Reshaping a minibinder against a STAS domain

We start with a 68-residue minibinder that lays two helices against its target, the sulfate transporter/antisigma-factor antagonist STAS from Spirochaeta thermophila. Every structure and binding effect here is a computational prediction, and nothing has been measured.

Starting binder: MREKILDFIWQIEDLAEYAEGENLKKYVQFLIEKAERNGLPQEVIDILEELRDGKISKQETIDKLKSL

Target: METLEIIHYLKDGDKLIFFLPRHLRAVGAYSLFTHAEKLIQEHNPSAILLDLSGTEYIDSTTIGTFLKLRACMLGRQGAFLLANIHPKVARILSDMHLYDYFSRFSDEALSRVREKVLDSVPVIDKRFLAPWYLKETHECLVKAAPALKESFLPLLRALEAKIALSCNQRAGV

Predicted starting complex, target first:
């Protein structure tokens, strides 16, 4: 049985701090984005911090999600930072030529923040994870790291085809 | 090593699900090349090649990789 790991967070002053789970994949990444977008609108935070101290794996959709959140925060003249990056995740980011793309820091004091009462990001049902989100995150990925374009082009084309079929079916005319 | 195999299982579960036909073949070829670069066992590469060649389904591929 596969279990979706939970993302915890809190607002600490004018910052939102998310504590990412051991493995973060497409459904969890979409859940993070959707809820973070809501919190950004509600609180207008000066920064989003993603604590990766417990994270050992992120997929390409998750990296694309980081890029989307970064763009959102930069557009609001705020900050987006990756904290306490585990060596396994550092390797994943480096292999995609994106390690230096993100603002990073180490802060051992975040472990004490984690001990506080935390909220949870609501998990979105996999059925609502649409091809458009997978397409958008991978487009962000390729834009940030153009060397990856040939690697992801077949996936992008497959997603475009799925989106086109959905529009044709929905048209119903 | 187990974690490295999980990466391929998850890419098939989460991403290759949407690919069919020629796009699936090309995406799986990318996965094969990644597996070779990262030194995964020949058994993993053989399973991915079966998927690329249409000899097994995506679910059969996931099941075989999980059993390693």
């Amino acid at each position: 049985m596969e279990t979706l790991e939970i993302i915890h967070y809190l607002k600490d002053g004018d910052k939102l701090i998310f504590f990412l789970p051991r493995h973060l994949r497409a459904v969890g990444a979409y859940s993070l984005f959707t809820h973070a977008e809501k919190l950004i609108q509600e609180h207008n935070p000066s920064a989003i911090l993603l604590d990766l101290s417990g994270t050992e794996y992120i997929d390409s959709t998750t990296i694309g999600t980081f890029l989307k959140l970064r763009a959102c925060m930069l557009g609001r003249q705020g900050a987006f930072l990756l904290a306490n990056i585990h060596p396994k995740v550092a390797r994943i980011l480096s292999d995609m030529h994106l390690y230096d793309y993100f603002s990073r820091f180490s802060d051992e004091a975040l472990s004490r923040v984690r001990e506080k009462v935390l909220d949870s990001v609501p998990v979105i049902d996999k059925r609502f994870l649409a091809p458009w989100y997978l397409k958008e995150t991978h487009e962000c990925l390729v834009k940030a790291a153009p060397a990856l374009k040939e690697s992801f082009l077949p996936l992008l084309r497959a997603l475009e085809a799925k989106i086109a079929l959905s529009c044709n079916q929905r048209a119903g005319v | 090593m187990r974690e490295k195999i999980l990466d391929f299982i998850w890419q098939i579960e989460d991403l290759a699900e949407y690919a069919e036909g020629e796009n699936l073949k090309k995406y799986v070829q990318f996965l094969i090349e990644k597996a070779e670069r990262n030194g995964l066992p020949q058994e993993v590469i053989d399973i991915l090649e079966e998927l690329r060649d249409g000899k097994i389904s995506k679910q059969e591929t996931i099941d075989k990789l999980k059993s390693l």

The binder's first helix makes most of the contacts. Its Asp7 hydrogen-bonds to target Tyr57, and its Trp10 lies against target His23, Arg25 and Tyr57. Binder Glu13 and Asp14 form salt bridges with target Arg25, as binder Glu17 does with target Lys126. Binder Leu15 and Tyr18 cover a largely nonpolar patch around target Leu134, Leu155 and Leu159. From the second helix, Asn23, Lys26, Tyr27 and Phe30 rest along the target helix spanning Ser151 to Ala158.

All swaps are in the binder, and each variant is made from and compared with the best design so far, the current lead.

1. The Trp10Tyr, Glu36Lys, Asn38Gln variant is expected to bind more strongly than the starting design. Tyr10 keeps tryptophan's three target neighbours and adds a hydrogen bond to one of them, His23. Lys36 and Gln38 make no steady contact, and the salt bridge to target Lys126 drops out. The new bond is a plausible cause, but we cannot separate the swaps. All three carry forward.

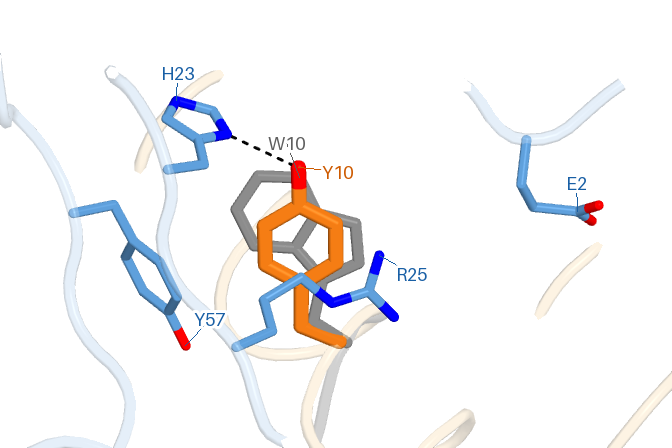
Trp10Tyr beside target His23, Arg25 and Tyr57, with the old side chain gray, the new one orange and target residues blue. Only one of the repeated predictions is pictured each time, with dashes for its possible hydrogen bonds; the text goes by what most predictions agree on, which may be fewer bonds.

2. Leu15Tyr, compared with the current lead, produces tighter predicted binding. Leucine offers only nonpolar contact with target His138 and Leu155. Tyrosine keeps both, reaches target Leu134, and hydrogen-bonds to target Asp59 and Thr61, including the Thr61 backbone. A ring with a polar tip seems to suit this mixed site. Binder Tyr18 also gains a backbone bond to target Leu129, while binder Lys26 leaves target Pro154. We keep Tyr15.

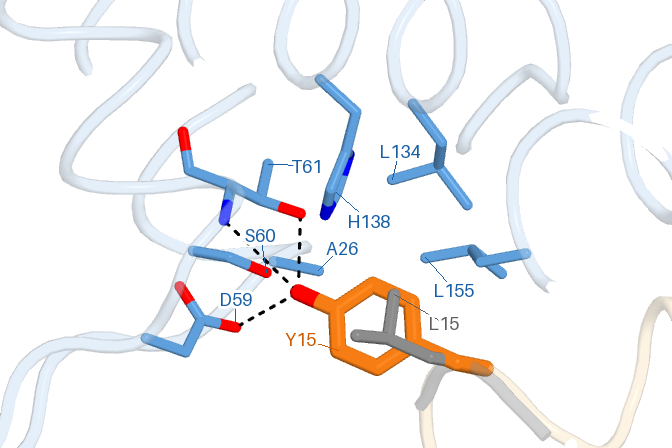
Leu15Tyr among target Asp59, Thr61, Leu134, His138 and Leu155.

3. For Lys26Met, the predicted verdict is steady binding. This second-helix lysine sits near target Arg157, another positive charge, and methionine replaces that pairing with a neutral contact. Perhaps the repulsion costs little, since flexible side chains can turn toward water. The lead keeps Lys26.

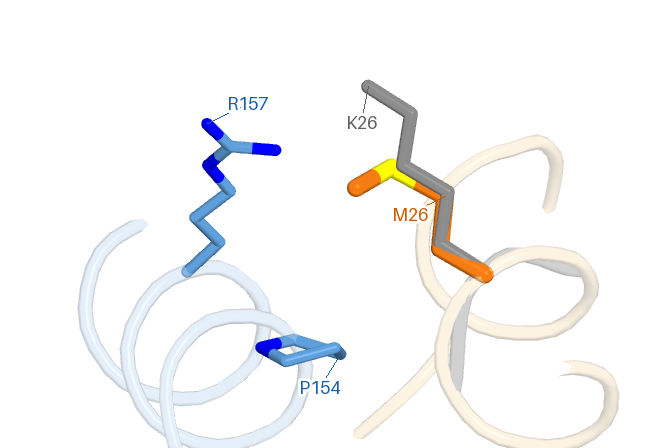
Lys26Met near target Pro154 and Arg157.

4. The Ala19Met variant is predicted to bind more weakly than the current lead. In the loop between the binder's helices, alanine just grazes target Ala158, whereas methionine rests against target Leu155. That looks like a reasonable nonpolar pairing, so the contacts leave the loss unexplained. Ala19 stays.

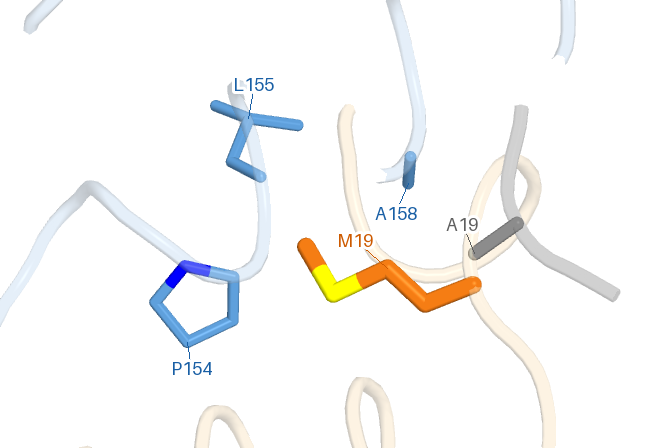
Ala19Met beside target Pro154, Leu155 and Ala158.

5. Tyr10His with Glu13Ser produces much looser modelled binding. His10 hydrogen-bonds to target Arg25 but gives up tyrosine's contacts with target His23 and Tyr57. Short, uncharged Ser13 loses the Arg25 salt bridge and a backbone hydrogen bond to target Lys126. Either loss could matter, and neither swap is kept.

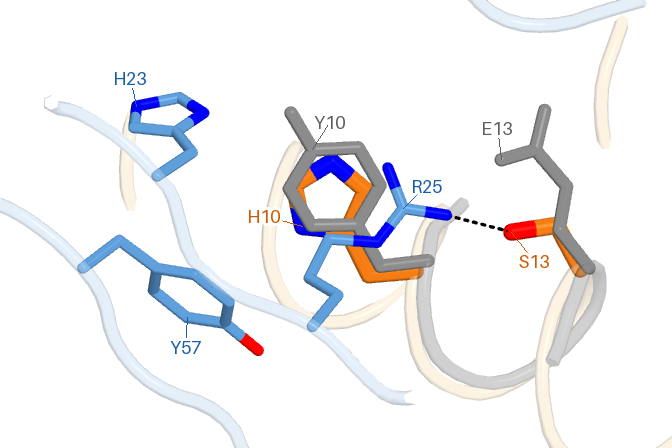
Tyr10His and Glu13Ser by target His23, Arg25 and Tyr57.

6. With Tyr10Arg and Tyr18His, predicted binding is greatly worsened. The variant has no reliable placement on the target, so we cannot read its contacts. It replaces two well-seated rings, and arginine would bring a positive charge near target Arg25, though blaming that is conjecture. The lead is unchanged.

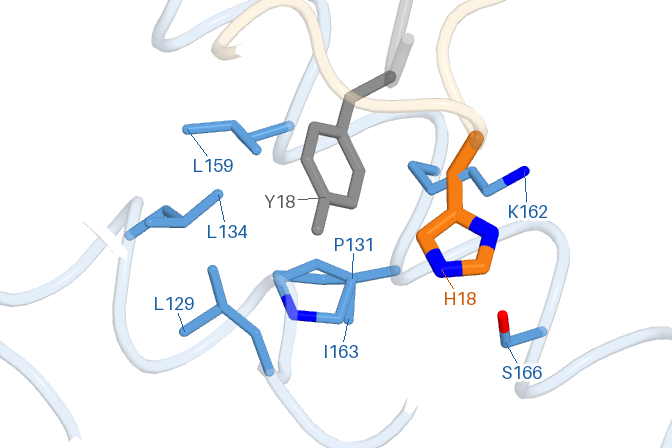
Tyr18His near target Pro131, Leu134 and Leu159, with the variant laid onto the earlier design's pose.

7. The Tyr10Leu, Glu13Gln, Tyr27Arg variant is expected to bind far more weakly than the current lead. Again, its position is too uncertain to interpret. Chemically, it removes the ring that bonds to target His23, the charge that pairs with target Arg25, and the ring lying on target Leu155. We cannot apportion the damage, and all three swaps are dropped.

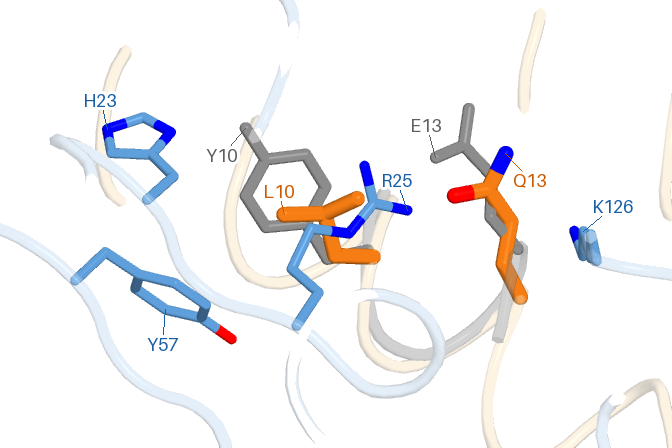
Tyr10Leu and Glu13Gln near target His23, Arg25, Tyr57 and Lys126, with the variant overlaid on the earlier design's pose.

8. Asn23Asp, set against the current lead, gives looser predicted binding. Asparagine sits against target Ala158, while aspartate hardly reaches it and forms no salt bridge with nearby target Arg157. Binder Tyr18 also loses its bond to target Leu129. A charge without a partner may be poorly suited here, and Asn23 stays.

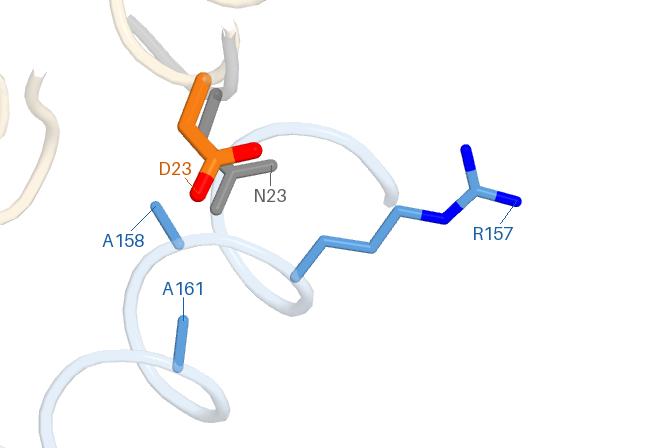
Asn23Asp beside target Arg157, Ala158 and Ala161.

9. For Leu6Phe with Ala19Phe, predicted binding holds steady. Phe6 makes fuller contact with target His23 than leucine does, and Phe19 covers target Pro154, Leu155 and Ala158. However, binder Tyr15 and Tyr18 lose their bonds to the target backbone, and binder Asn23 leaves Ala158. The gains and losses may cancel. We take neither swap.

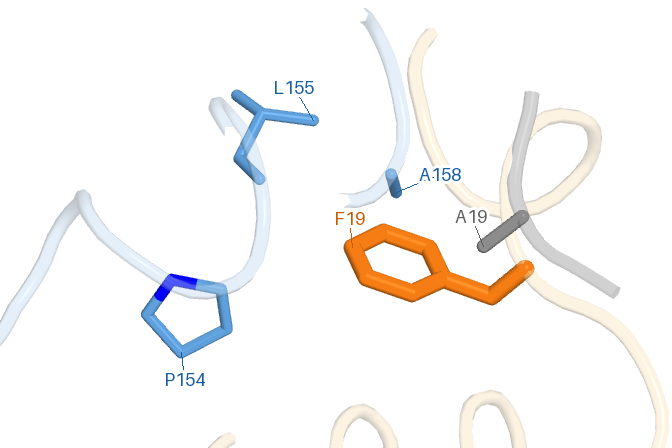
Ala19Phe against target Pro154, Leu155 and Ala158.

10. The Tyr15Gln variant is predicted to bind more weakly than the current lead. Glutamine still hydrogen-bonds to target Asp59 and Thr61 and touches target Leu155. It loses the Thr61 backbone bond and the contacts with target Leu134 and His138, which suggests that tyrosine's size and reach matter alongside its polarity. Tyr15 stays.

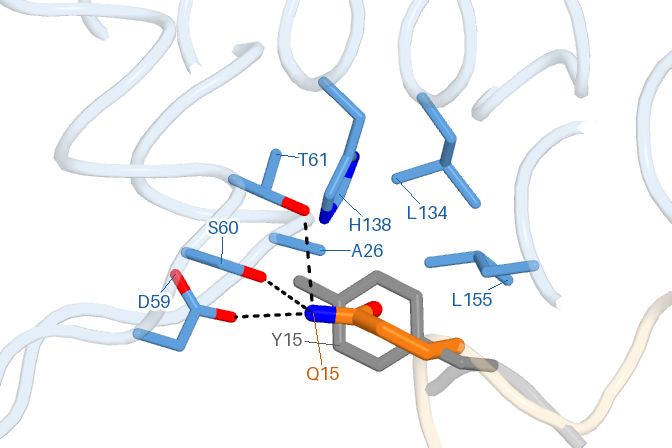
Tyr15Gln among target Asp59, Thr61, Leu134, His138 and Leu155.

11. Glu3Pro, Glu17Phe and Tyr18His together produce much looser modelled binding. In the lead, binder Glu3 pairs with target Lys88 despite nearby target Glu56, and binder Glu17 has regained target Lys126. Both salt bridges disappear, and Phe17 merely brushes target Lys162. His18 keeps target Leu134 and Leu159 but loses Pro131 and the Leu129 bond. No single swap can be blamed, and none is kept.

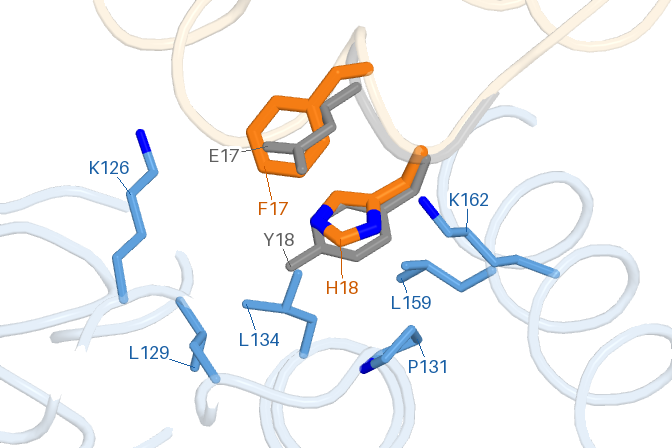
Tyr18His and Glu17Phe near target Lys126, Leu129, Leu134, Leu159 and Lys162.

12. For Tyr27His, the prediction is worsened binding. Both rings touch target Leu155 from the second helix, but binder Tyr18 loses its bond to target Leu129. The smaller, more polar histidine may be a poorer partner for leucine, although the contacts say little. Tyr27 stays.

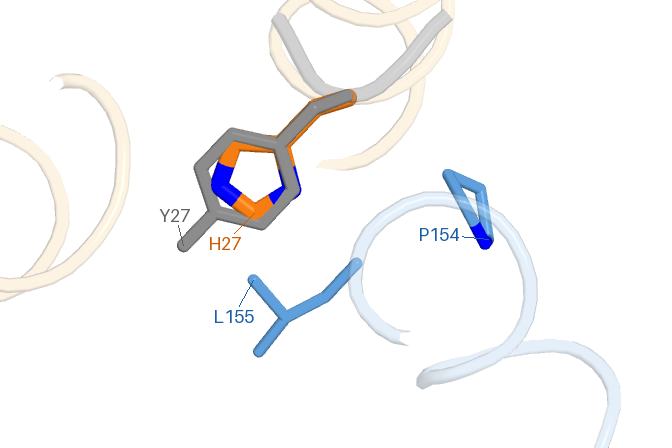
Tyr27His beside target Pro154 and Leu155.

13. The Ala19Met, Phe30Asn variant is expected to bind more strongly than the current lead. Met19 now spans target Pro154, Leu155 and Ala158, and Asn30 trades phenylalanine's contact with target Ser151 for a hydrogen bond to its backbone. Binder Asn23 and Lys26 settle onto Pro154, while binder Tyr15 loses target Leu134 and binder Tyr18 loses target Leu129 and Pro131. Since Ala19Met alone fares worse, Asn30 seems to make the difference, either itself or by letting methionine sit better. Both carry forward.

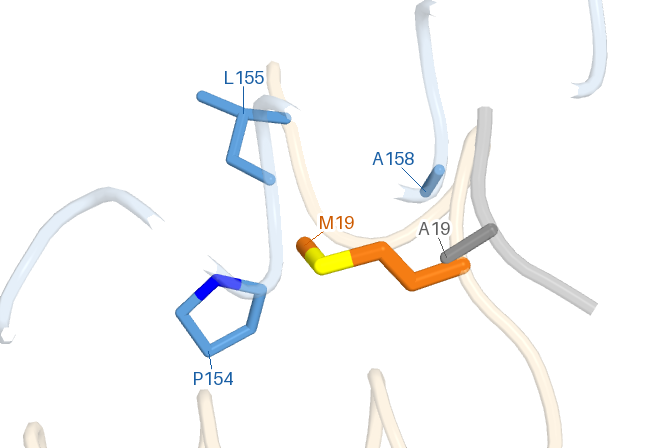
Ala19Met against target Pro154, Leu155 and Ala158.

14. Glu17Ala, Asn23Gln and Tyr27Phe produce predicted binding equivalent to the current lead's. Ala17 abandons the salt bridge with target Lys126, and Gln23 shifts from target Pro154 to Arg157. Tyr27 only skims the target in this lead, as does Phe27. The Lys126 bridge may therefore be dispensable, unless another swap compensates. The lead stands.

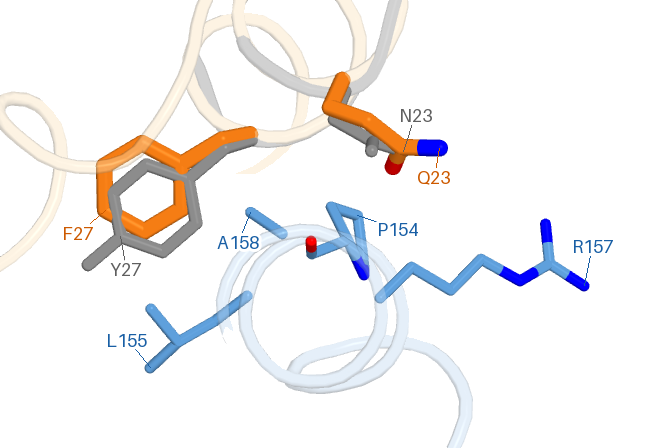
Asn23Gln and Tyr27Phe along target Pro154, Leu155, Arg157 and Ala158.

15. With Glu3Ile, Tyr10Phe and Asn30Val, predicted binding worsens. Each swap removes a polar link to the target: the Lys88 salt bridge, the His23 hydrogen bond and the Ser151 backbone bond, respectively. Phe10 and Val30 remain in contact, but binder Tyr15, Met19 and Asn23 each lose an interaction. Nonpolar contact apparently cannot replace this set of bonds, so the swaps are dropped.

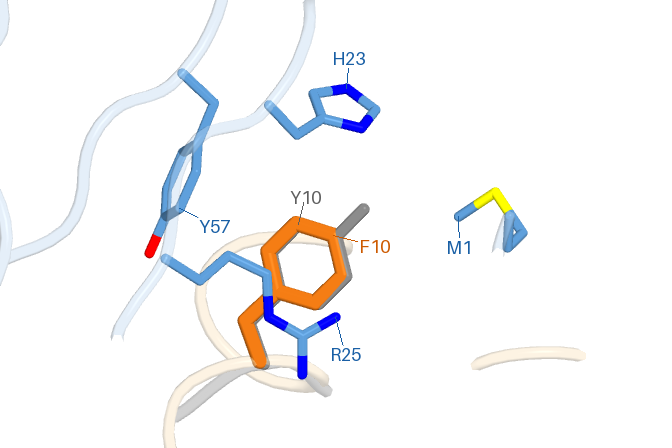
Tyr10Phe among target Met1, His23, Arg25 and Tyr57.

16. The Tyr15Asp, Asn23Asp variant is predicted to bind far more weakly than the current lead. Asp15 keeps only target Leu155, losing His138 and every hydrogen bond, and it puts a negative charge in the site bordered by target Asp59. Asp23 loosens its hold on target Pro154. Asn23Asp is already unfavorable alone in an earlier lead, so both swaps may contribute. Neither is kept.

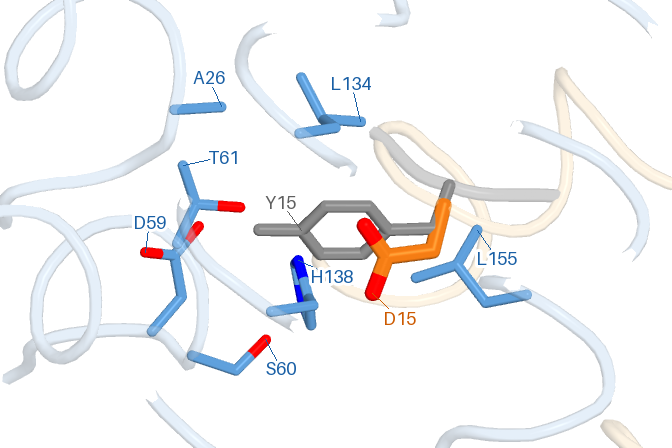
Tyr15Asp among target Asp59, Thr61, His138 and Leu155.

The best design overall is variant 13, carrying Trp10Tyr, Leu15Tyr, Ala19Met, Phe30Asn, Glu36Lys and Asn38Gln. Its interface is modelled with confidence, and its predicted binding is far better than the starting design's.

Final binder: MREKILDFIYQIEDYAEYMEGENLKKYVQNLIEKAKRQGLPQEVIDILEELRDGKISKQETIDKLKSL

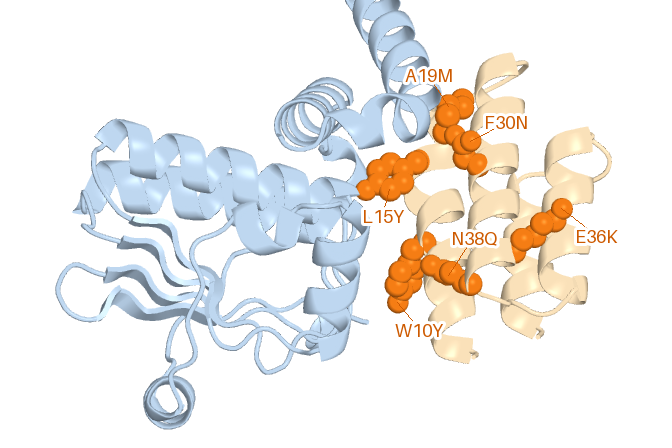
The whole final complex, with the target pale blue, the binder pale orange and side chains that differ from the start as orange spheres.

So what does this target want? The predictions favor aromatic rings that also hydrogen-bond. The clearest case is binder Tyr15, reaching target Asp59 and Thr61 while lying against His138 and Leu155. Binder Tyr10, beside target His23, Arg25 and Tyr57, fits the same pattern, though it never changes alone.

Around these, the favored design keeps Tyr18 on the target's leucines and acidic binder residues at 3, 7, 13 and 14, facing target Lys88, Tyr57 and Arg25. Along the target's Ser151 to Ala158 helix, it pairs a nonpolar Met19 with a hydrogen-bonding Asn30. Binder positions 17 and 26 appear more forgiving.

The predictions argue against shorter side chains at binder position 15, aspartate at 23, histidine at 27 and methionine at 19 on its own. They also disfavor every tested combination that removes Tyr10 or Tyr18 or strips the charge from Glu13.